# A minibinder against the helix and strand edge of a short-chain dehydrogenase/reductase

A methionine projects from a helix of the target, a short-chain type dehydrogenase/reductase from Pentapetalae, and the starting binder gathers leucine and phenylalanine side chains around it. Nearby, a strand of this 74-residue minibinder pairs with a target strand. All structures and outcomes described here come from computation, and none has been measured in an experiment.

Target sequence: MVGGLKPGFGAYAASKAAVETMVKILAKELKGTAITANCVAPGPIATEMFFNGKTEEMVQKVIDESPLSRLGETKDVAPFVGFLATDASEWINGQVIRVNGGYC

Starting binder: SRKAIPIPELKLIVEIEGEEEEVTFEEFVEILKEYLKKPKGIRDFRLRLGNLLANVFVLGNRINIFKSVPRASQ

Predicted starting complex, target first:
Amino acid sequence: MVGGLKPGFGAYAASKAAVETMVKILAKELKGTAITANCVAPGPIATEMFFNGKTEEMVQKVIDESPLSRLGETKDVAPFVGFLATDASEWINGQVIRVNGGYC
Amino acid sequence: SRKAIPIPELKLIVEIEGEEEEVTFEEFVEILKEYLKKPKGIRDFRLRLGNLLANVFVLGNRINIFKSVPRASQ
């Protein structure tokens, strides 16, 4: 179940759930190939895109909702994506992995 | 007389080098397999499903879908 469900976001939530289901099926369809497939779902990241159109109050609300009391940065996510590209990550397969500091 | 209420259709669209193509899930799987046959290196393309945008990265024998949805218009 996706976190952050809100009224008016049904089509988005359905699309998100569909991608997550597709990843699980994709992993199964790659049986016998030694190929893995995963989805990485980052939390709020301090980027120009994130800040655009937001007040300080809106940003602070996101920070307050984050267990680590901060926005993420690219460096919080990129090393994990790199690990998923290695052989050592083989047993992680068909997963939707939230990398969000506990935000949801 | 019965009224039909259209059910919104979720379309799977793959964007490669600026060209979009609507694909079935089976066709998407074949595209991924084709990318895995290419010489080593990063291959990426965009995937759109309804309002969700994602980047698909193929590196070695690992497929990683990185979800990217702007929050700017709230």
């Amino acid at each position: 179940m996706v976190g952050g469900l809100k009224p008016g976001f049904g089509a988005y939530a359905a699309s998100k759930a569909a991608v997550e289901t597709m990843v699980k099926i994709l992993a199964k369809e790659l049986k016998g190939t030694a190929i893995t497939a995963n989805c990485v779902a980052p939390g709020p990241i301090a980027t120009e895109m994130f800040f655009n159109g937001k007040t300080e109050e809106m940003v602070q609300k996101v920070i307050d909702e984050s267990p680590l009391s901060r926005l993420g940065e690219t460096k919080d996510v990129a090393p994990f994506v790199g690990f998923l590209a290695t052989d050592a990550s083989e047993w992680i397969n068909g997963q939707v992995i939230r990398v969000n500091g506990g935000y949801c | 007389s019965r009224k039909a209420i259209p059910i919104p259709e979720l379309k799977l669209i793959v964007e490669i080098e600026g060209e979009e193509e609507e694909v079935t899930f089976e066709e998407f799987v074949e595209i991924l397999k084709e990318y895995l046959k290419k010489p080593k290196g990063i291959r990426d393309f965009r995937l759109r499903l309804g309002n969700l945008l994602a980047n698909v990265f193929v590196l070695g024998n690992r497929i990683n879908i990185f979800k990217s949805v702007p929050r700017a218009s709230q």

The methionine is target Met22, and the paired target strand runs from Thr36 to Pro42. Each variant makes one mutation in the current lead, the best binder up to that point.

## The paired strand and its neighbors

Phe66Leu shrinks a side chain on the binder's pairing strand that rests against target Val40, Pro42 and Val77. Our model suggests that the mutation enhances recognition of the target. Leucine keeps Val40 and Pro42 but gives up Val77, so this patch may fit a compact aliphatic group better than a ring. The variant becomes the current lead.

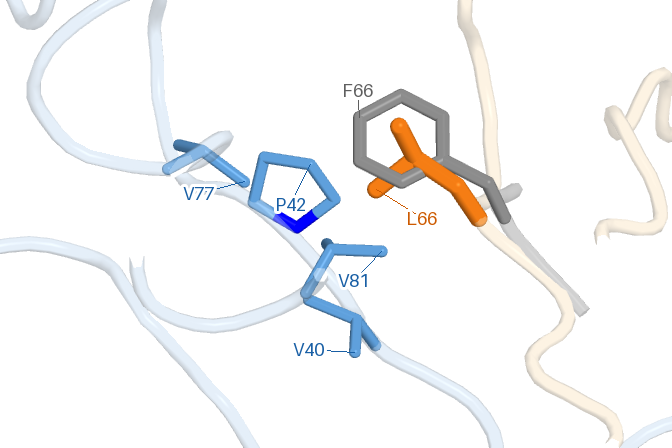
Phe66Leu beside target Val40, Pro42, Val77 and Val81, with the old side chain in gray, the new one in orange and target residues in blue. These views use one predicted model apiece and draw its polar contacts as dashes; some don't hold up in repeat predictions, and the text doesn't count them.

Ile63Tyr alters a binder residue that touches target Leu26, Ile35 and Ala37 while its backbone pairs with Thr36 and Asn38. Predicted binding with this mutation worsens sharply. The variant cannot be placed reliably on the target, plausibly because tyrosine is too large for the space between the target's helix and strand. Ile63 stays.

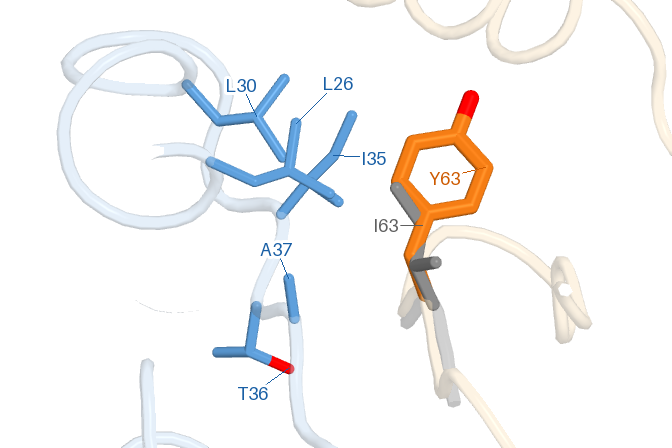
Ile63Tyr with target Leu26, Leu30, Ile35, Thr36 and Ala37.

Leu59Glu puts a charge where the binder's leucine leans on target Ala85. Should it be made, recognition of the target is expected to improve. The glutamate only grazes Ala85, while binder Arg62 trades a hydrogen bond to target Thr36 for one to the backbone of Asp87. The benefit may come from that rearrangement, or from a polar group suiting a partly exposed position. Glu59 is carried forward.

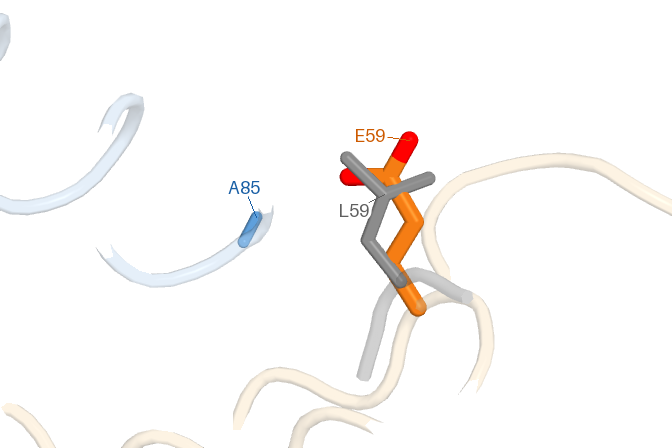
Leu59Glu next to target Ala85.

Arg62Pro replaces a binder arginine that forms a salt bridge with target Asp87, hydrogen bonds to the backbone of Thr86 and Asp87, and lies against Thr36, Leu84, Ala85 and Glu90. The prediction marks this as probably a much worse binder. No dependable binding geometry emerges. Proline removes the charged side chain and restricts the backbone where the pairing strand begins, and either effect could be responsible. The current lead keeps Arg62.

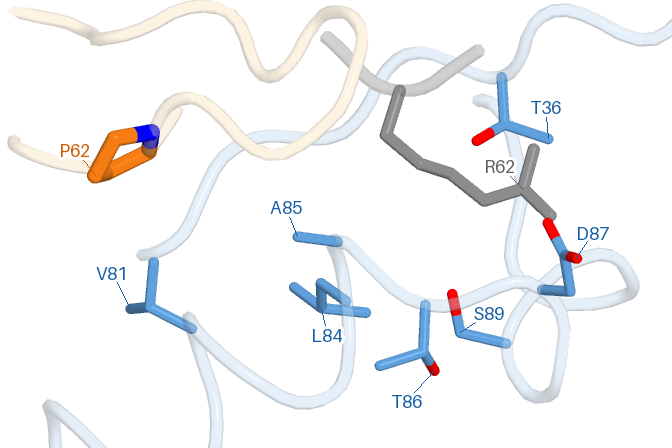
Arg62Pro, with the variant laid onto the earlier design's pose, near target Thr36, Val81, Leu84, Ala85, Thr86, Asp87 and Ser89.

Leu66Phe restores the ring where the binder's leucine meets target Val40 and Pro42, this time with Glu59 present. It leaves the design a weaker binder in the model. The phenylalanine touches Val40 and Val81, while binder Phe25 loses target Leu26 and binder Arg62 loses target Leu84. The ring may nudge the binder out of its best seating, which agrees with the earlier comparison at this position. Leu66 is retained.

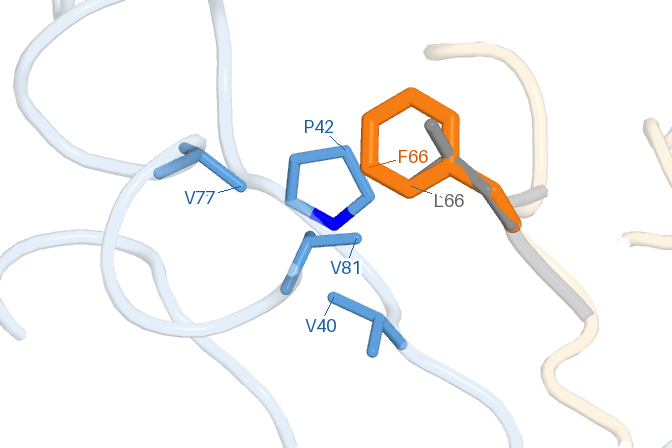
Leu66Phe among target Val40, Pro42, Val77 and Val81.

## Positions facing the target's helices

Leu32Val shortens a side chain on the binder's helix that reaches target Leu26. Our model suggests that recognition is essentially unaffected. Valine makes no lasting contact with the target, but binder Val29 and Ile63 pick up Leu26, which probably compensates. The mutation is not adopted.

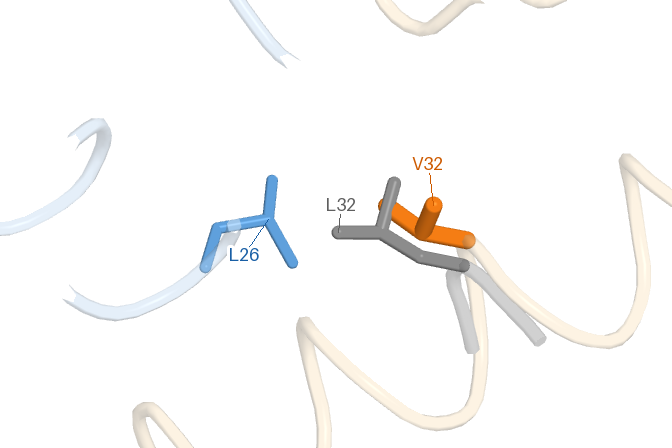
Leu32Val opposite target Leu26.

Asn64His changes a residue of the binder's pairing strand that sits against target Leu84 and hydrogen bonds to its backbone. Computed binding with histidine worsens. The ring touches Leu84 and Ala85 but does not make the hydrogen bond, and binder Arg62 also loses its bond to the backbone of target Asp87. These polar interactions appear to be worth more than the added packing, and Asn64 remains.

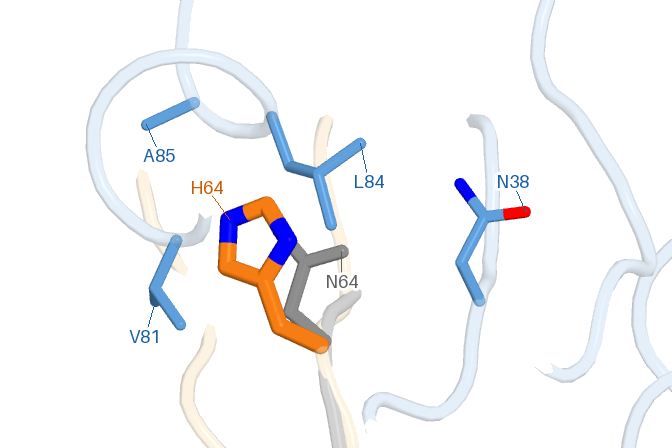
Asn64His with target Asn38, Val81, Leu84 and Ala85.

Leu47Glu affects a strand residue of the binder that only brushes target Met22. Should it be made, recognition is predicted to deteriorate greatly. The glutamate finds no stable partner on the target, and the binder docks differently. So slight an original contact hardly explains the result; the leucine may instead support the binder's own core, where a charge would be costly. Leu47 is kept.

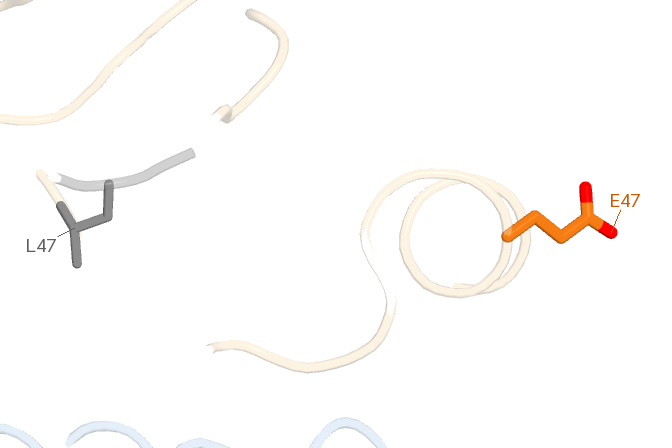
Leu47Glu, with the old binder laid onto the new pose and no target residue close enough to be drawn.

## Contacts with the target's loops

Arg71Lys exchanges one positive residue for another in the binder's C-terminal loop, where the arginine lightly touches target Met49. The model rates this as probably a neutral change. Lysine holds no persistent contact, and there was apparently little to lose. Arg71 stays.

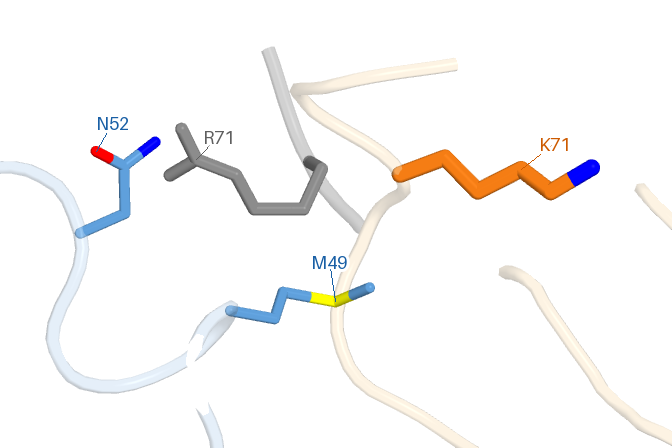
Arg71Lys near target Met49 and Asn52.

Val69Pro, in the same binder loop, replaces a valine that has no consistent contact with the target in the current lead. It leaves the design a stronger predicted binder. The proline settles against target Pro42 and Ile45, binder Pro70 gains target Gly43 and Pro44, and binder Arg71 hydrogen bonds to the backbone of target Met49. Consecutive prolines likely stiffen the loop in a shape that follows the target's surface. Pro69 joins the current lead.

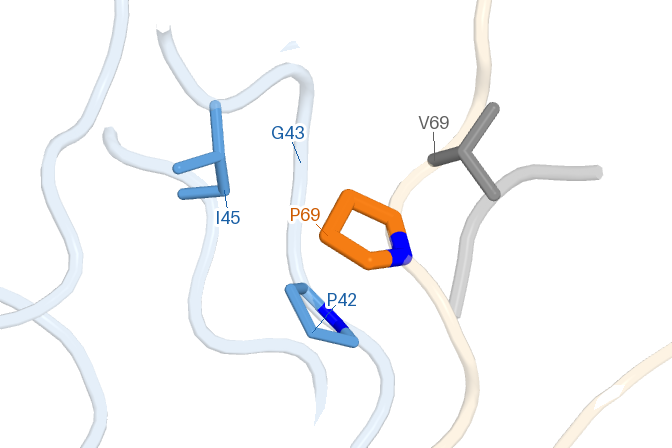
Val69Pro, with the old binder laid onto the new pose, beside target Pro42, Gly43 and Ile45.

Leu36Val trims a residue of the binder's helix that lies on target Ile35. Our model suggests that it enhances recognition. Valine still reaches Ile35, and binder Asn61 gains contact with target Ala34. The shorter side chain may let the binder sit closer to this target loop. Val36 is carried forward.

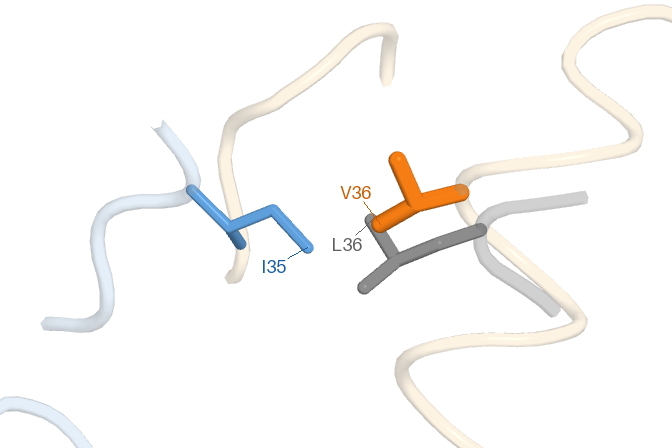
Leu36Val against target Ile35.

## The center and rim of the interface

Ile63Tyr is now made in the updated lead, where the binder's isoleucine touches target Ile35 and Ala37 and still pairs with Thr36 and Asn38. Modelled binding worsens severely. Again the binder has no trustworthy placement, which suggests that the intervening mutations have opened no room for tyrosine. Ile63 is retained.

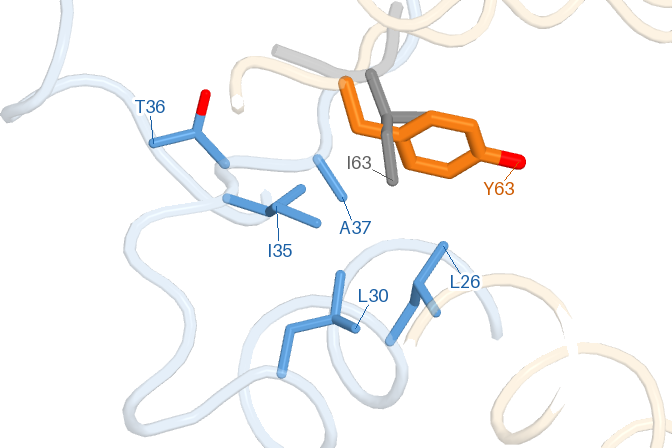
Ile63Tyr amid target Leu26, Leu30, Ile35, Thr36 and Ala37.

Gln74Thr changes the binder's C-terminal residue, which skims target Tyr12. Should it be made, recognition is expected to continue about as before. Threonine makes only glancing contact with target Tyr103 and Cys104, as might be expected of a mobile chain end that contributes little. The current lead is unchanged.

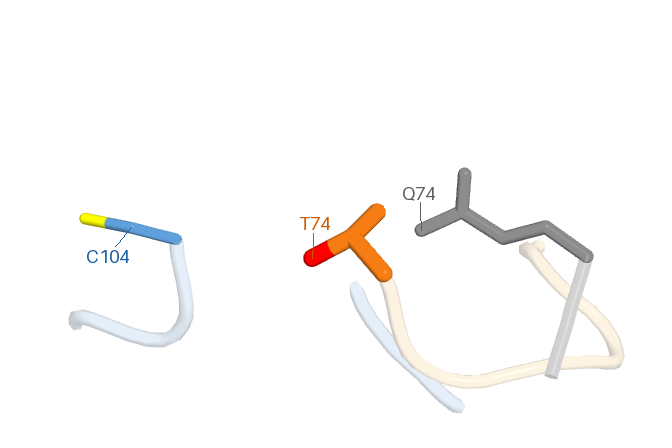
Gln74Thr, with the old binder laid onto the new pose, near target Cys104.

Ile65Gln puts a polar side chain in the middle of the binder's pairing strand, where isoleucine rests on target Cys39 and shares backbone hydrogen bonds with Asn38 and Val40. The computed verdict is probably a far worse binder. Glutamine keeps all of these contacts, so they do not explain the drop. One possibility is that its amide is buried in hydrophobic surroundings without a hydrogen-bond partner. Ile65 stays.

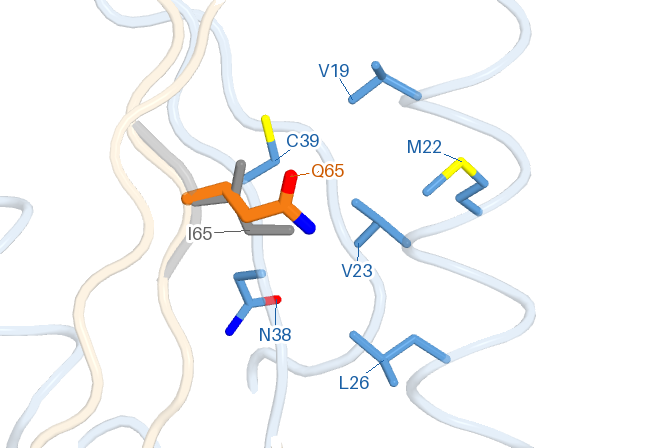
Ile65Gln with target Val19, Met22, Val23, Leu26, Asn38 and Cys39.

Leu10Phe enlarges a binder loop residue that just reaches target Ala18. It leaves the design an about equally good binder in the prediction. The ring lies on target Ala14 and Ser15, but these small residues probably offer too shallow a surface to reward it. The mutation is set aside.

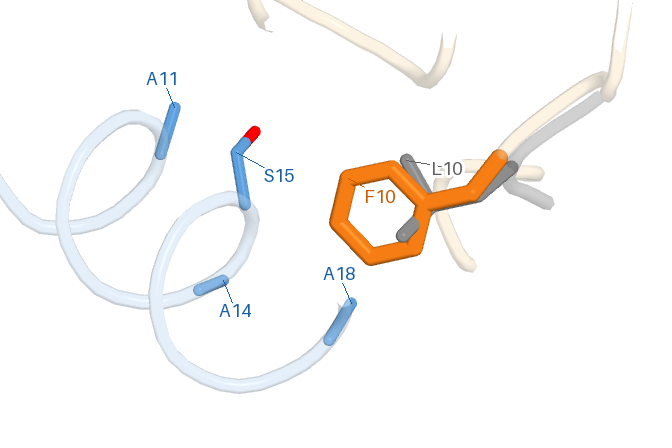
Leu10Phe alongside target Ala11, Ala14, Ser15 and Ala18.

Glu59Asp shortens the binder's acidic side chain, which in the current lead rests against target Ala85. Our model suggests that this has no appreciable effect on recognition. Aspartate scarcely reaches Ala85. Since the two acids perform alike and glutamate outranks leucine, polarity or charge seems to matter more here than packing. Glu59 remains.

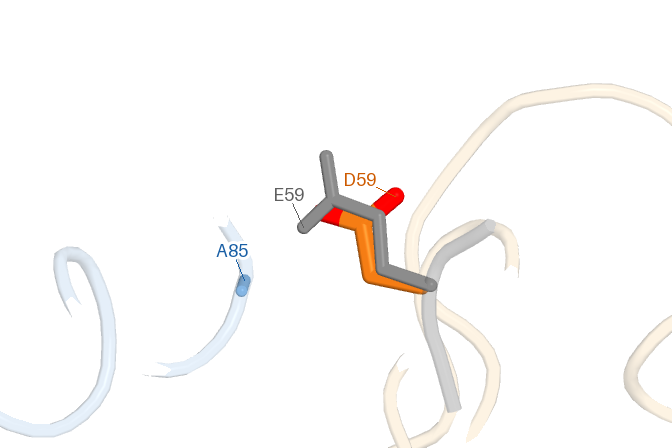
Glu59Asp next to target Ala85.

## The whole interface

The best design overall carries Leu36Val, Leu59Glu, Phe66Leu and Val69Pro. It is predicted to bind far better than the starting design, and its interface is modelled with confidence.

Final binder: SRKAIPIPELKLIVEIEGEEEEVTFEEFVEILKEYVKKPKGIRDFRLRLGNLLANVFVEGNRINILKSPPRASQ

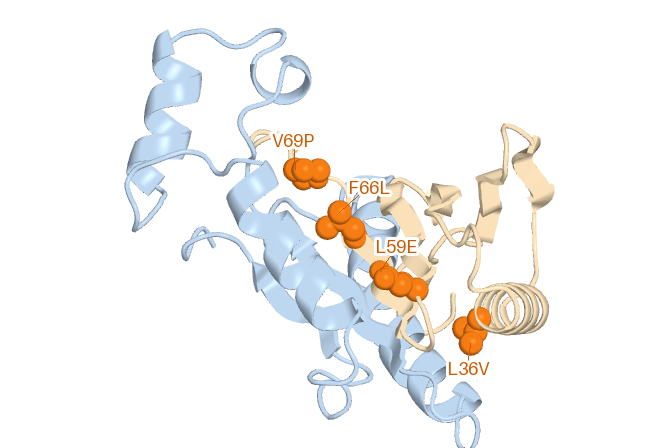
The final complex, with the target in pale blue, the binder in pale orange and the side chains that differ from the start as orange spheres.

The predictions favor a binder whose residues 61 to 67 pair with the target's backbone from Thr36 to Val40. Along that stretch they favor isoleucine at 63 and 65, arginine at 62 to engage target Asp87, asparagine at 64 to hydrogen bond to target Leu84, and leucine at 66 against target Val40 and Pro42.

Around the strand, the preferred binder residues are a small hydrophobic valine at 36, an acid at 59, leucine at 47 and a proline at 69 that lies on target Pro42 and Ile45. Binder Leu12, Phe25 and Phe28 cover target Met22 in both the starting and final models, although no variant tests them. The substitutions tried at binder positions 10, 32, 71 and 74 make little predicted difference.

The predictions weigh most heavily against proline at binder position 62, tyrosine at 63, glutamine at 65 and glutamate at 47, and they also disfavor histidine at 64 and phenylalanine at 66. Along the pairing strand, they consistently prefer the smaller side chain to the aromatic ring tried in its place.